# Fitting an antibody to a DUF2442 domain

The surface this antibody Fv covers belongs to a DUF2442 domain-containing protein from the Terrabacteria group. It combines aromatic side chains on helices, a nonpolar patch on strands, and loops carrying glycines and polar residues. Nothing here is measured in the laboratory: structures and binding effects alike are computed predictions.

Target sequence: MGKGALLDEVVAGPVPCEPDIVSVTAEPGHRVLLEYETGERRRFDVSPYIHGDFYGALNDEDYFKQVQVMAGGMVIGWPNGQDIAPDDLYELSEPVE

Starting antibody: VH: QVQLVQSGAEVKKPGASVKVSCKASLYNIYGFPLNWMRQAPGQGLEWMGWIIPLFDEPTYADKFQGRVTFTLDTSISTAYMELSRLRSDDTAVYYCARPDNKAGGGSNLDIWGQGTLVTVSS VL: DVVMTQSPLSLPVTLGQPASISCRSSQSLVDSFGYTLLHWYLQKPGQSPQLLIYEVSNRASGVPDRFSGSGSGTDFTLKISRVEAEDVGVYYCMQGHQTPFTFGQGTKLEIK

The two are predicted to dock like this:
């Protein structure tokens, strides 16, 4: 791998960069439990995203459970390419504990 | 604030190709398919297709199949649309856009680039 | 392809008066989950389109409540309860149910 990539649009300054995600676990009610590299855990509600033909596929619980950390910890995603924006995952989730 | 910033205006001759860039400012490009539209002068909007960022997977409207290529460089949060074998009726403003994440579905296009005028003339 | 038909195509309005724009689709826009994928955009002079209403009746962030959407299936209406000078531009309906996504022809709203 060449020099480490820092995405231009994930910039220090007025918009802080989110930490990397190290694990994701599907939970009932179309929620996911996120663990960040900092040790922070957050719960994110995927329900508002689940409509239309592409994202509507997430309504199937067996498919929903296939969520994985992807893009090296930047996002979570599903096998057919659905992903959730990193900023949404961090900013719209709620701390656990 | 999320912005999509496009490359500048282009003038091309028939038969040439054009490549328009679309860079996501302040956020990376993940989160929903990035859509491409165009608008000929004085005309309505036309959807050209989209690209799924996670897998770099394009879908093209049939009208453009074989002439358009969407690509993505996630390391710099930039998408590209290349249109080949240009004709005079390809003169248009080209837009990239993405949906509001809260709405989902990939079709409620909330964030638009500023547009790139491509003029095809002999 | 789903054909989107707007009327009127030209809409001169007196400031402060209501305006109404009709949009009709050649097919139902209801997806398999019960959502209706009909959106409205305003393109002000010299600007990119901006989302006004998504999924028939939901106002996008920052859109004034004088804008409302209604309809079902194949017939949709955008209403402006009281037209202001900043509302000038071209209004488009768009279906996001079936690729290729398609737009209406546009309705040019202008102050008379």
């Amino acid at each position: 791998m060449g020099k480490g990539a820092l995405l231009d649009e994930v910039v220090a300054g007025p918009v802080p960069c989110e930490p990397d995600i190290v694990s994701v676990t599907a939970e009932p009610g179309h929620r996911v439990l996120l663990e960040y590299e900092t040790g922070e855990r957050r719960r994110f509600d995927v329900s508002p995203y689940i409509h239309g033909d592409f994202y509507g596929a997430l309504n199937d619980e067996d498919y929903f459970k296939q969520v994985q950390v992807m893009a090296g910890g930047m996002v979570i995603g599903w096998p057919n390419g659905q992903d959730i924006a990193p900023d949404d995952l961090y900013e719209l989730s709620e701390p656990v504990e | 604030q999320v912005q999509l910033v496009q490359s500048g205006a282009e003038v091309k001759k028939p038969g040439a190709s054009v490549k328009v860039s679309c860079k996501a400012s302040l956020y990376n490009i993940y989160g929903f398919p990035l859509n491409w539209m165009r608008q000929a002068p004085g005309q309505g909007l036309e959807w050209m297709g989209w690209i799924i960022p996670l897998f770099d997977e394009p879908t093209y409207a049939d009208k453009f199949q074989g002439r358009v290529t969407f690509t993505l460089d996630t390391s710099i949060s930039t998408a590209y649309m290349e249109l080949s074998r240009l004709r005079s009726d390809d003169t248009a403003v080209y837009y990239c856009a993405r949906p509001d994440n809260k709405a989902g579905g990939g079709s409620n296009l909330d964030i638009w680039g500023q547009g790139t005028l491509v003029t095809v003339s002999s | 392809d789903v054909v989107m038909t707007q009327s009127p195509l030209s809409l001169p309005v007196t400031l402060g008066q209501p305006a109404s724009i009709s949009c009709r689709s050649s097919q139902s826009l209801v997806d398999s989950f019960g959502y209706t994928l009909l959106h409205w955009y305003l393109q002000k002079p010299g600007q990119s389109p901006q989302l006004l209403i998504y999924e028939v009746s939901n106002r996008a962030s920052g859109v004034p409540d004088r804008f409302s959407g209604s309809g079902s299936g194949t017939d949709f209406t955008l209403k402006i309860s009281r037209v202001e000078a900043e509302d000038v531009g071209v209004y488009y309906c768009m279906q996001g149910h079936q690729t290729p996504f398609t737009f209406g022809q546009g309705t040019k709203l202008e102050i008379k």

Antibody residues carry H: for the heavy chain or L: for the light chain, and residues without a prefix belong to the target. Numbering is sequential along each chain. Each step is compared with the reference, the best design so far, beginning with the starting antibody.

## 1. H:Y27F, H:G31R and H:R98K

Is the predicted effect of these changes beneficial, detrimental or neutral?

Strongly detrimental, so the reference stays. The backbone of H:Gly31 hydrogen-bonds to Tyr55 and Asp83, whereas H:Tyr27 only grazes Asp87 and H:Arg98 has no steady target partner. The variant cannot be placed reliably on the target. An arginine may crowd the glycine's close approach, though any of the three changes could contribute.

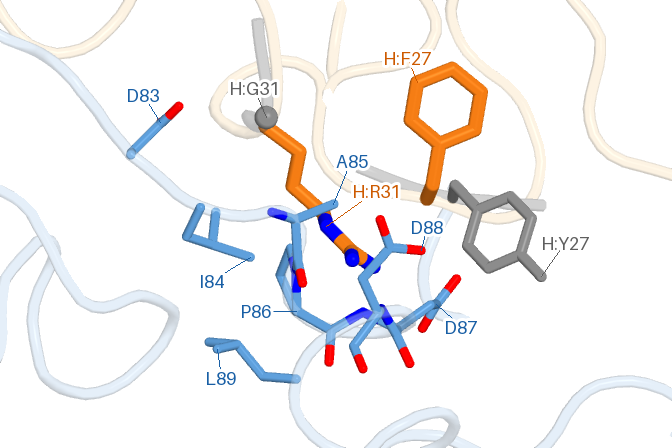
H:G31R and H:Y27F are overlaid on the reference pose near Asp83, Pro86 and Asp87, with old side chains gray, new ones orange and target residues blue. Dashes in these pictures mark polar contacts in a single prediction; only those that persist from model to model count as bonds in the text.

## 2. H:L26G and H:Y30R

With this pair, would you expect a stronger or weaker binder?

Much weaker in the prediction, and neither change is kept. In the reference, H:Leu26 rests against Val15 and H:Tyr30 against Ala71 and Val75. The variant has no dependable pose. It plausibly suffers from removing one nonpolar side chain and putting a charge beside nonpolar partners.

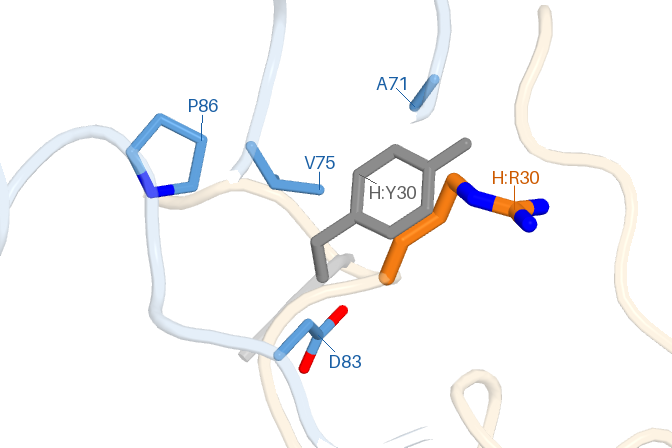
H:Y30R is overlaid on the reference pose beside Ala71 and Val75.

## 3. H:Y30K, L:S32I and L:Y35L

What is the likely effect of these three changes?

A large predicted loss in binding, so they are dropped. H:Tyr30 covers Ala71 and Val75, L:Tyr35 lies against His51, and L:Ser32 just brushes Asp53. With both rings replaced, no convincing complex emerges. A positive charge again looks ill suited to replace H:Tyr30, although it is not tested alone.

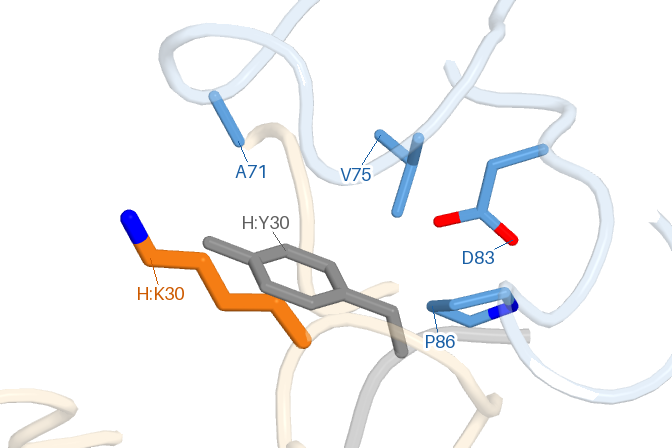
H:Y30K is shown with Ala71, Val75 and Asp83.

## 4. H:F32G and H:F55G

If we swap in two glycines, does the antibody hold the target any differently?

Yes, it is predicted to hold on better, and this variant becomes the reference. H:Phe32 packs against Tyr49 and Tyr55, while H:Gly32 instead makes a backbone hydrogen bond to Asp83. H:Phe55 covers Met70, Pro79, Asn80 and Gly81, while H:Gly55 scarcely reaches Gly81. One reading is that a closer backbone fit at Asp83 outweighs the lost packing, but the two changes are judged only together.

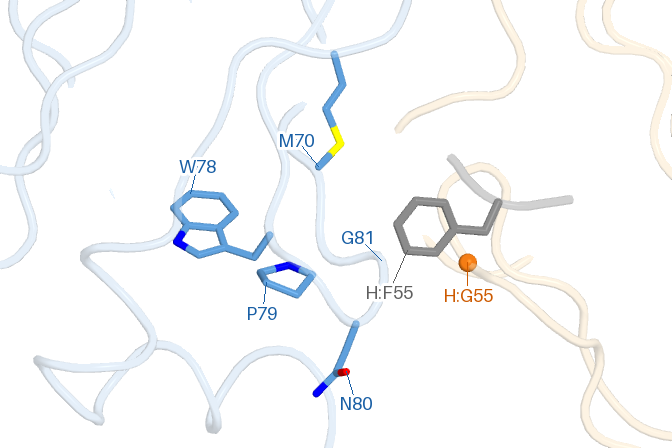
H:F55G is shown beside Met70, Pro79, Asn80 and Gly81.

## 5. H:N101L, H:G104S and L:F33Y

Would you call this set beneficial, detrimental or neutral?

Beneficial by prediction, and all three changes enter the reference. H:Asn101 touches Tyr49 and hydrogen-bonds to Tyr55. Leucine packs against both rings, a natural setting for a nonpolar side chain. H:Ser104 rests on His51, which the glycine hardly reaches, and L:Tyr33 keeps the contact with Gly56 but loses Asn59.

Elsewhere, H:Leu54 gains Val75, L:Glu55 settles against His51, and the hydrogen bond from L:Asp31 moves from the Gly52 backbone to that of Asp53. Fuller packing around the target's rings may explain the gain.

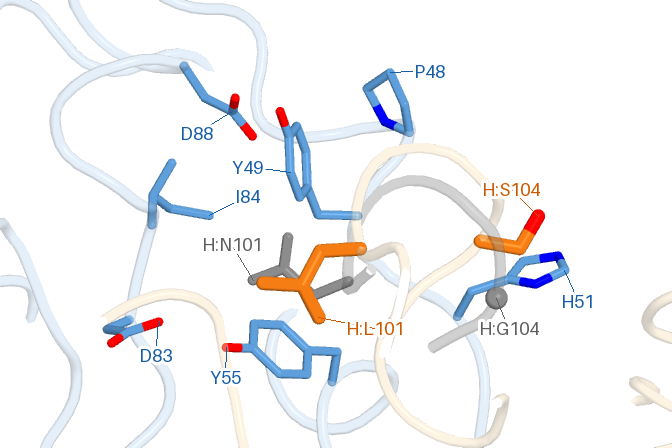
H:N101L and H:G104S are shown with Tyr49, His51 and Tyr55.

## 6. H:G31P, H:G32R and H:L101Y

Would these changes make a stronger or weaker binder?

A far weaker one is predicted, and the reference stands. H:Gly31 and H:Gly32 both bond to Asp83 through their backbones, and H:Leu101 sits against Tyr49 and Tyr55. No trustworthy pose is found for the variant. Proline lacks a backbone NH to donate, while arginine and tyrosine add bulk, so lost bonding and crowding are both possible causes.

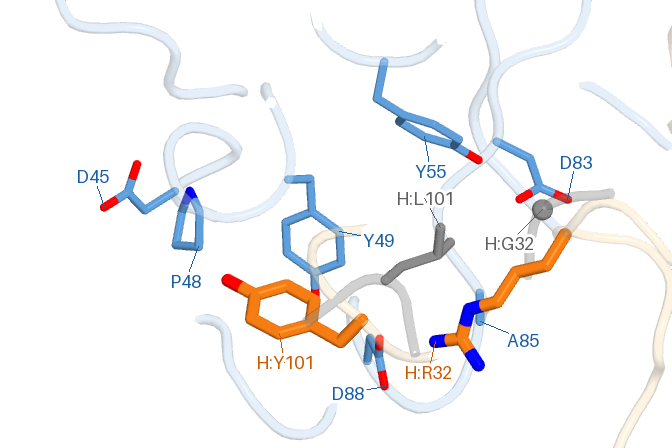
H:L101Y and H:G32R are overlaid on the reference pose near Tyr49, Tyr55 and Asp83.

## 7. H:K102Q and L:H97L

What is this pair likely to do?

Predicted binding hardly changes, so the reference is retained. H:Gln102 lies along Tyr49 and Leu92 as the lysine does, suggesting that this contact needs reach more than charge. L:Leu97 gives up the histidine's hydrogen bond to Asp53. Nearby contacts rearrange, and gains by L:Tyr33 at Gly56 and Asn59 may compensate.

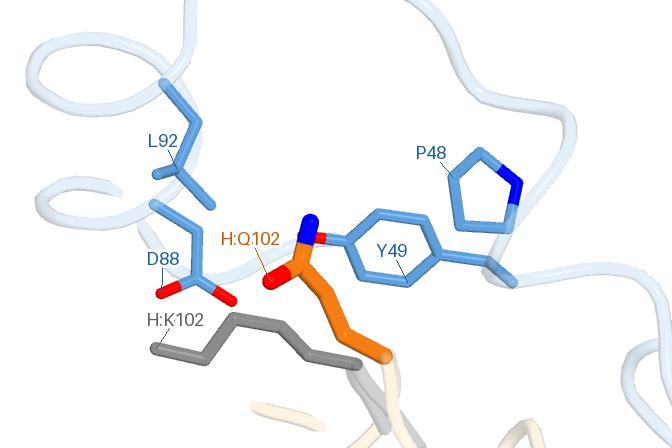
H:K102Q is shown with Tyr49, Asp88 and Leu92.

## 8. H:G31H, H:P33L and H:L54T

Does the hold on the target differ with these changes?

Yes, the modelled hold is much poorer, and none is kept. The pose shifts, and H:His31 leans on Ala85 in place of the glycine's bond to Asp83. H:Leu33 touches Phe54 as the proline does. H:Thr54 loses the leucine's contact with Val75 but hydrogen-bonds to Asp83 and the Gly81 backbone. These new bonds apparently do not repay what is lost.

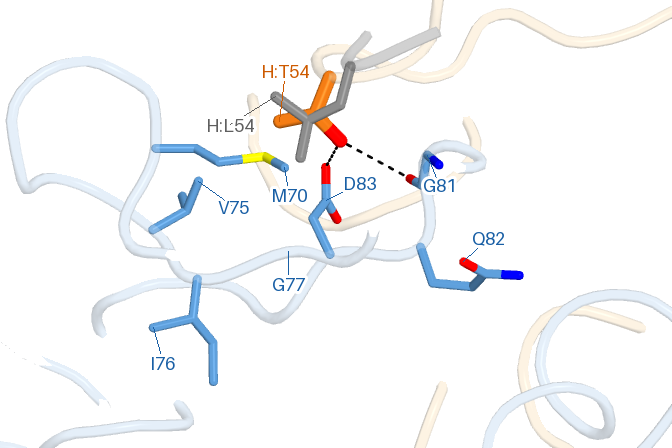
H:L54T is shown among Met70, Val75, Gly81 and Asp83.

## 9. H:G32Y, H:L54V and L:H97L

Beneficial, detrimental or neutral: which describes this combination?

Highly detrimental in the prediction, so it is set aside. H:Tyr32 packs against Ala85 in a shifted pose, and both glycine bonds to Asp83 disappear. H:Val54, shorter than leucine, keeps Met70 and Asp83 but loses Val75 and Gly81. L:Leu97 still bonds to Asp53, backbone to backbone. Since L:H97L is tolerated in step 7, the heavy-chain changes are the likelier cause.

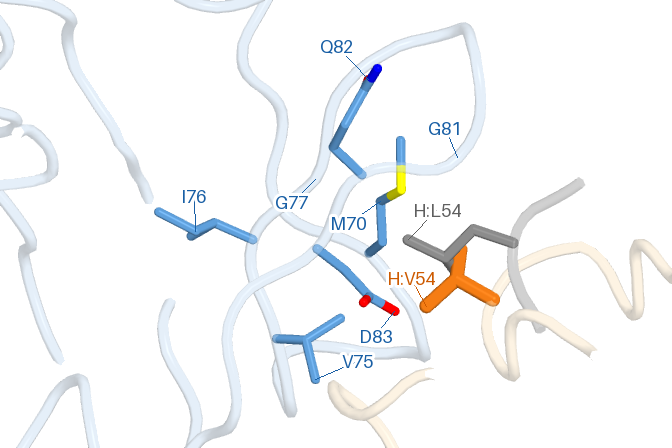
H:L54V is shown with Met70, Val75, Gly81 and Asp83.

## 10. H:I52M and H:G106L

Should this pair give a stronger or weaker binder?

Much weaker, as computed, and the reference is unchanged. H:Ile52 touches Phe54 and Gly81, whereas methionine keeps only Phe54. H:Gly106 skims His51 and Tyr55, but leucine there finds no steady partner. H:Pro33 also loses Phe54, H:Leu54 loses Val75 and L:Leu37 loses Gly52, suggesting that the new shapes disturb the surrounding fit.

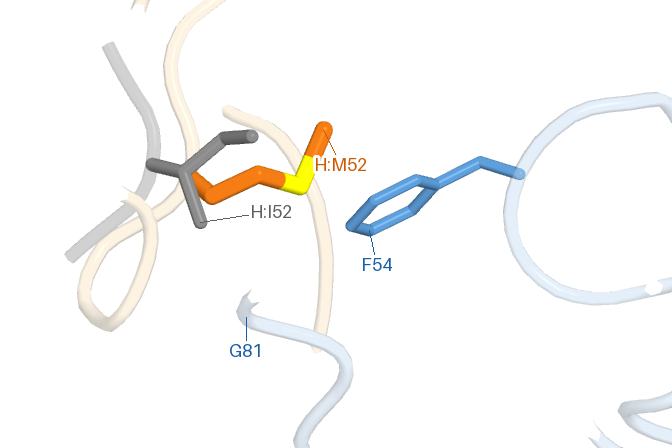
H:I52M is shown beside Phe54 and Gly81.

## 11. H:G55F, H:P99M and L:Y33N

What effect would you expect from these changes?

A gain in predicted binding, making this the new reference. Where glycine only brushes Gly81, H:Phe55 spreads over Met70, Pro79, Asn80 and Gly81, as in the starting antibody. L:Tyr33 simply rests on Gly56, whereas the small amide of L:Asn33 hydrogen-bonds to that backbone and to Asn59. Neither H:Pro99 nor H:Met99 steadily contacts the target. The ring and the amide may both help, but their shares cannot be separated.

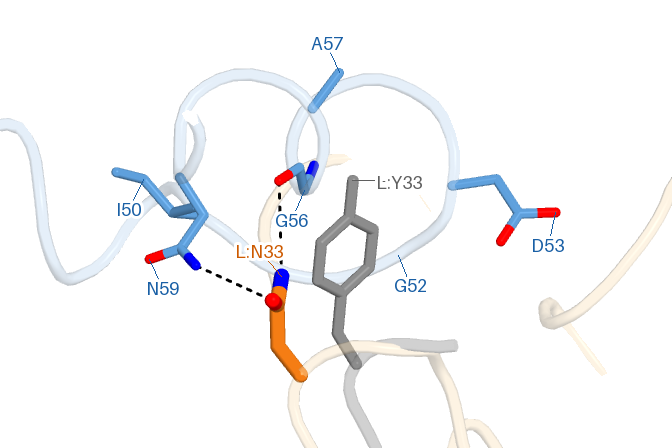
L:Y33N is shown with Gly56 and Asn59.

## 12. H:L26P, H:I52T and L:E55R

With these swapped in, does the antibody grip any differently?

Yes, its predicted grip weakens greatly, and the changes are discarded. L:Glu55 packs against His51 and hydrogen-bonds to it, but arginine, with the opposite charge, makes no lasting contact. H:Thr52 keeps Phe54 and loses Gly81, as methionine does in step 10. H:Pro26 gives up only a faint touch on Val15, so the other two losses seem more important.

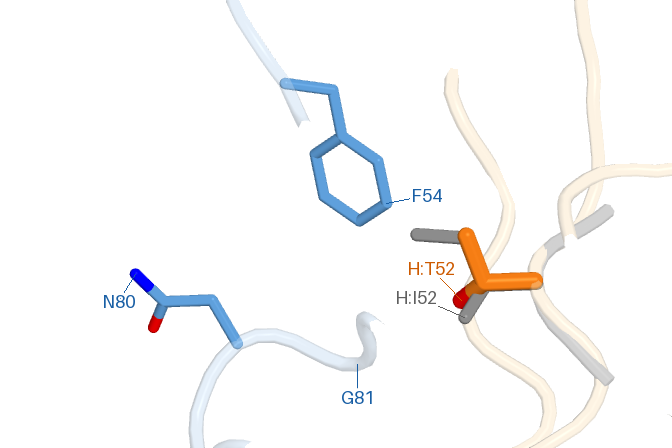
H:I52T is shown with Phe54, Asn80 and Gly81.

## 13. H:G32N, L:N33Y and L:H97L

Is this set beneficial, detrimental or neutral?

Severely detrimental to predicted binding, so the reference remains. The pose moves, and H:Asn32 trades the glycine's bond to Asp83 for a glancing contact with Ala85. L:Tyr33 lies against Ile50 and Asn59 without the asparagine's hydrogen bonds. L:Leu97 makes a backbone bond with Asp53, which the histidine now only grazes, but that seems too little to offset the losses.

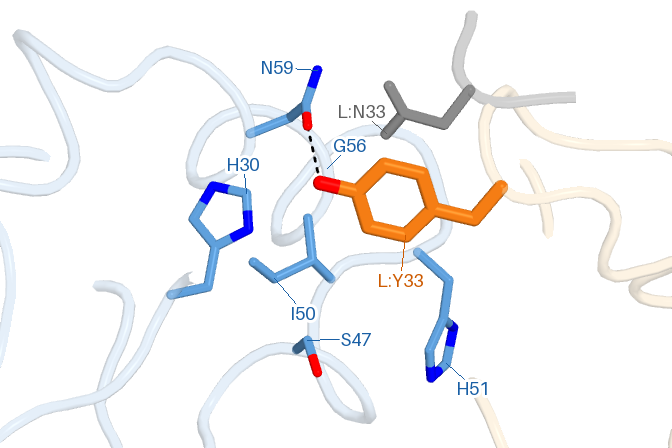
L:N33Y is shown near Ile50, Gly56 and Asn59.

## 14. H:G31M, H:L54W and L:H97N

Would you call the resulting binder stronger or weaker?

Far weaker by prediction, and nothing carries forward. H:Met31 has no steady contact, and both glycine bonds to Asp83 vanish. Where leucine covers Met70 and Gly81, H:Trp54 covers Met70, Ala71 and Val75 and bonds to Asp83. In the altered pose, H:Tyr30 moves from Ala71 and Met74 toward Ala85 and Pro86, and L:Asn97 gains a backbone bond with Asp53. The added bulk probably pushes the first heavy-chain loop out of place.

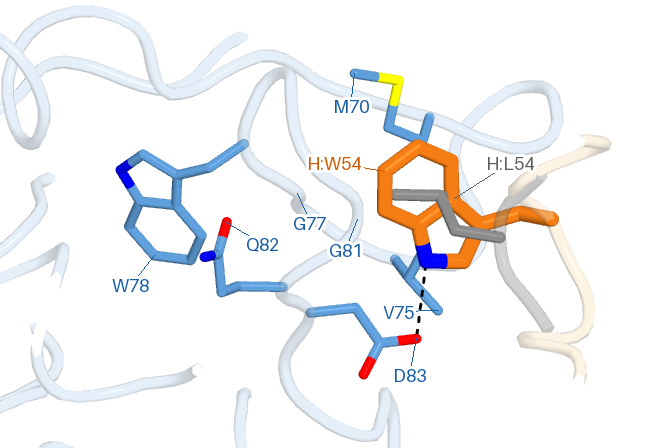
H:L54W is shown with Met70, Val75, Gly81 and Asp83.

## 15. H:G32A, H:L101N and H:K102N

What is the likely result of these changes?

A loss in predicted binding, so the reference stays. H:Ala32 only skims Tyr55 and Asp83 and lacks the glycine's backbone bond, hinting that even a methyl group is unwelcome. H:Asn101 keeps the leucine's contacts with Tyr49 and Tyr55 and adds a hydrogen bond to Tyr55. H:Asn102 merely brushes Tyr49 and Asp88, whereas the longer lysine lies against Asp88 and Leu92.

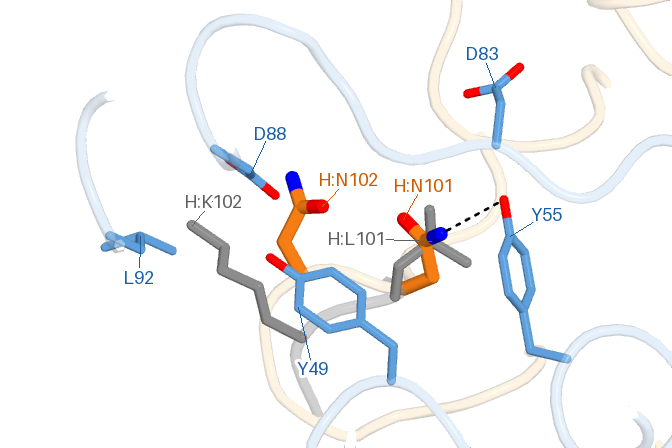
H:L101N and H:K102N are shown with Tyr49, Tyr55, Asp88 and Leu92.

## What the target wants from a binder

The best design overall is the variant from step 11, predicted to bind far better than the start. It carries H:F32G, H:P99M, H:N101L, H:G104S and L:F33N.

Final antibody: VH: QVQLVQSGAEVKKPGASVKVSCKASLYNIYGGPLNWMRQAPGQGLEWMGWIIPLFDEPTYADKFQGRVTFTLDTSISTAYMELSRLRSDDTAVYYCARMDLKASGGSNLDIWGQGTLVTVSS VL: DVVMTQSPLSLPVTLGQPASISCRSSQSLVDSNGYTLLHWYLQKPGQSPQLLIYEVSNRASGVPDRFSGSGSGTDFTLKISRVEAEDVGVYYCMQGHQTPFTFGQGTKLEIK

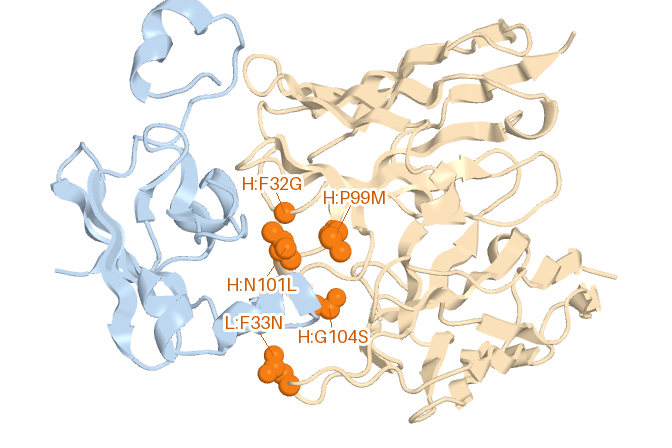
The whole final complex is shown with the target pale blue, the antibody pale orange and the side chains that differ from the start as orange spheres.

Because every step combines changes, preferences at single positions are inferences. The predictions most consistently favor H:Gly31 and H:Gly32, whose backbones bond to Asp83. Every variant that replaces either glycine fares worse.

Around that pair, they favor well-fitted nonpolar and aromatic side chains. H:Tyr30 covers Ala71, Met74 and Val75, while H:Pro33, H:Trp50 and the branched H:Ile52 gather around Phe54. H:Leu54 and H:Phe55 cover Met70 and the Gly81 loop. H:Leu101 meets Tyr49 and Tyr55, and a long side chain, H:Lys102 or glutamine, reaches Leu92.

On the light chain, they favor hydrogen-bonding partners: L:Asp31 for the Gly52 backbone, L:Asn33 for Gly56 and Asn59, and L:Glu55 for His51, which also rests against L:Tyr35.

The predictions argue against adding side chains to the glycine pair, putting a positive charge in place of H:Tyr30 or L:Glu55, and reshaping H:Ile52 or H:Leu54, even when the replacement brings a new hydrogen bond.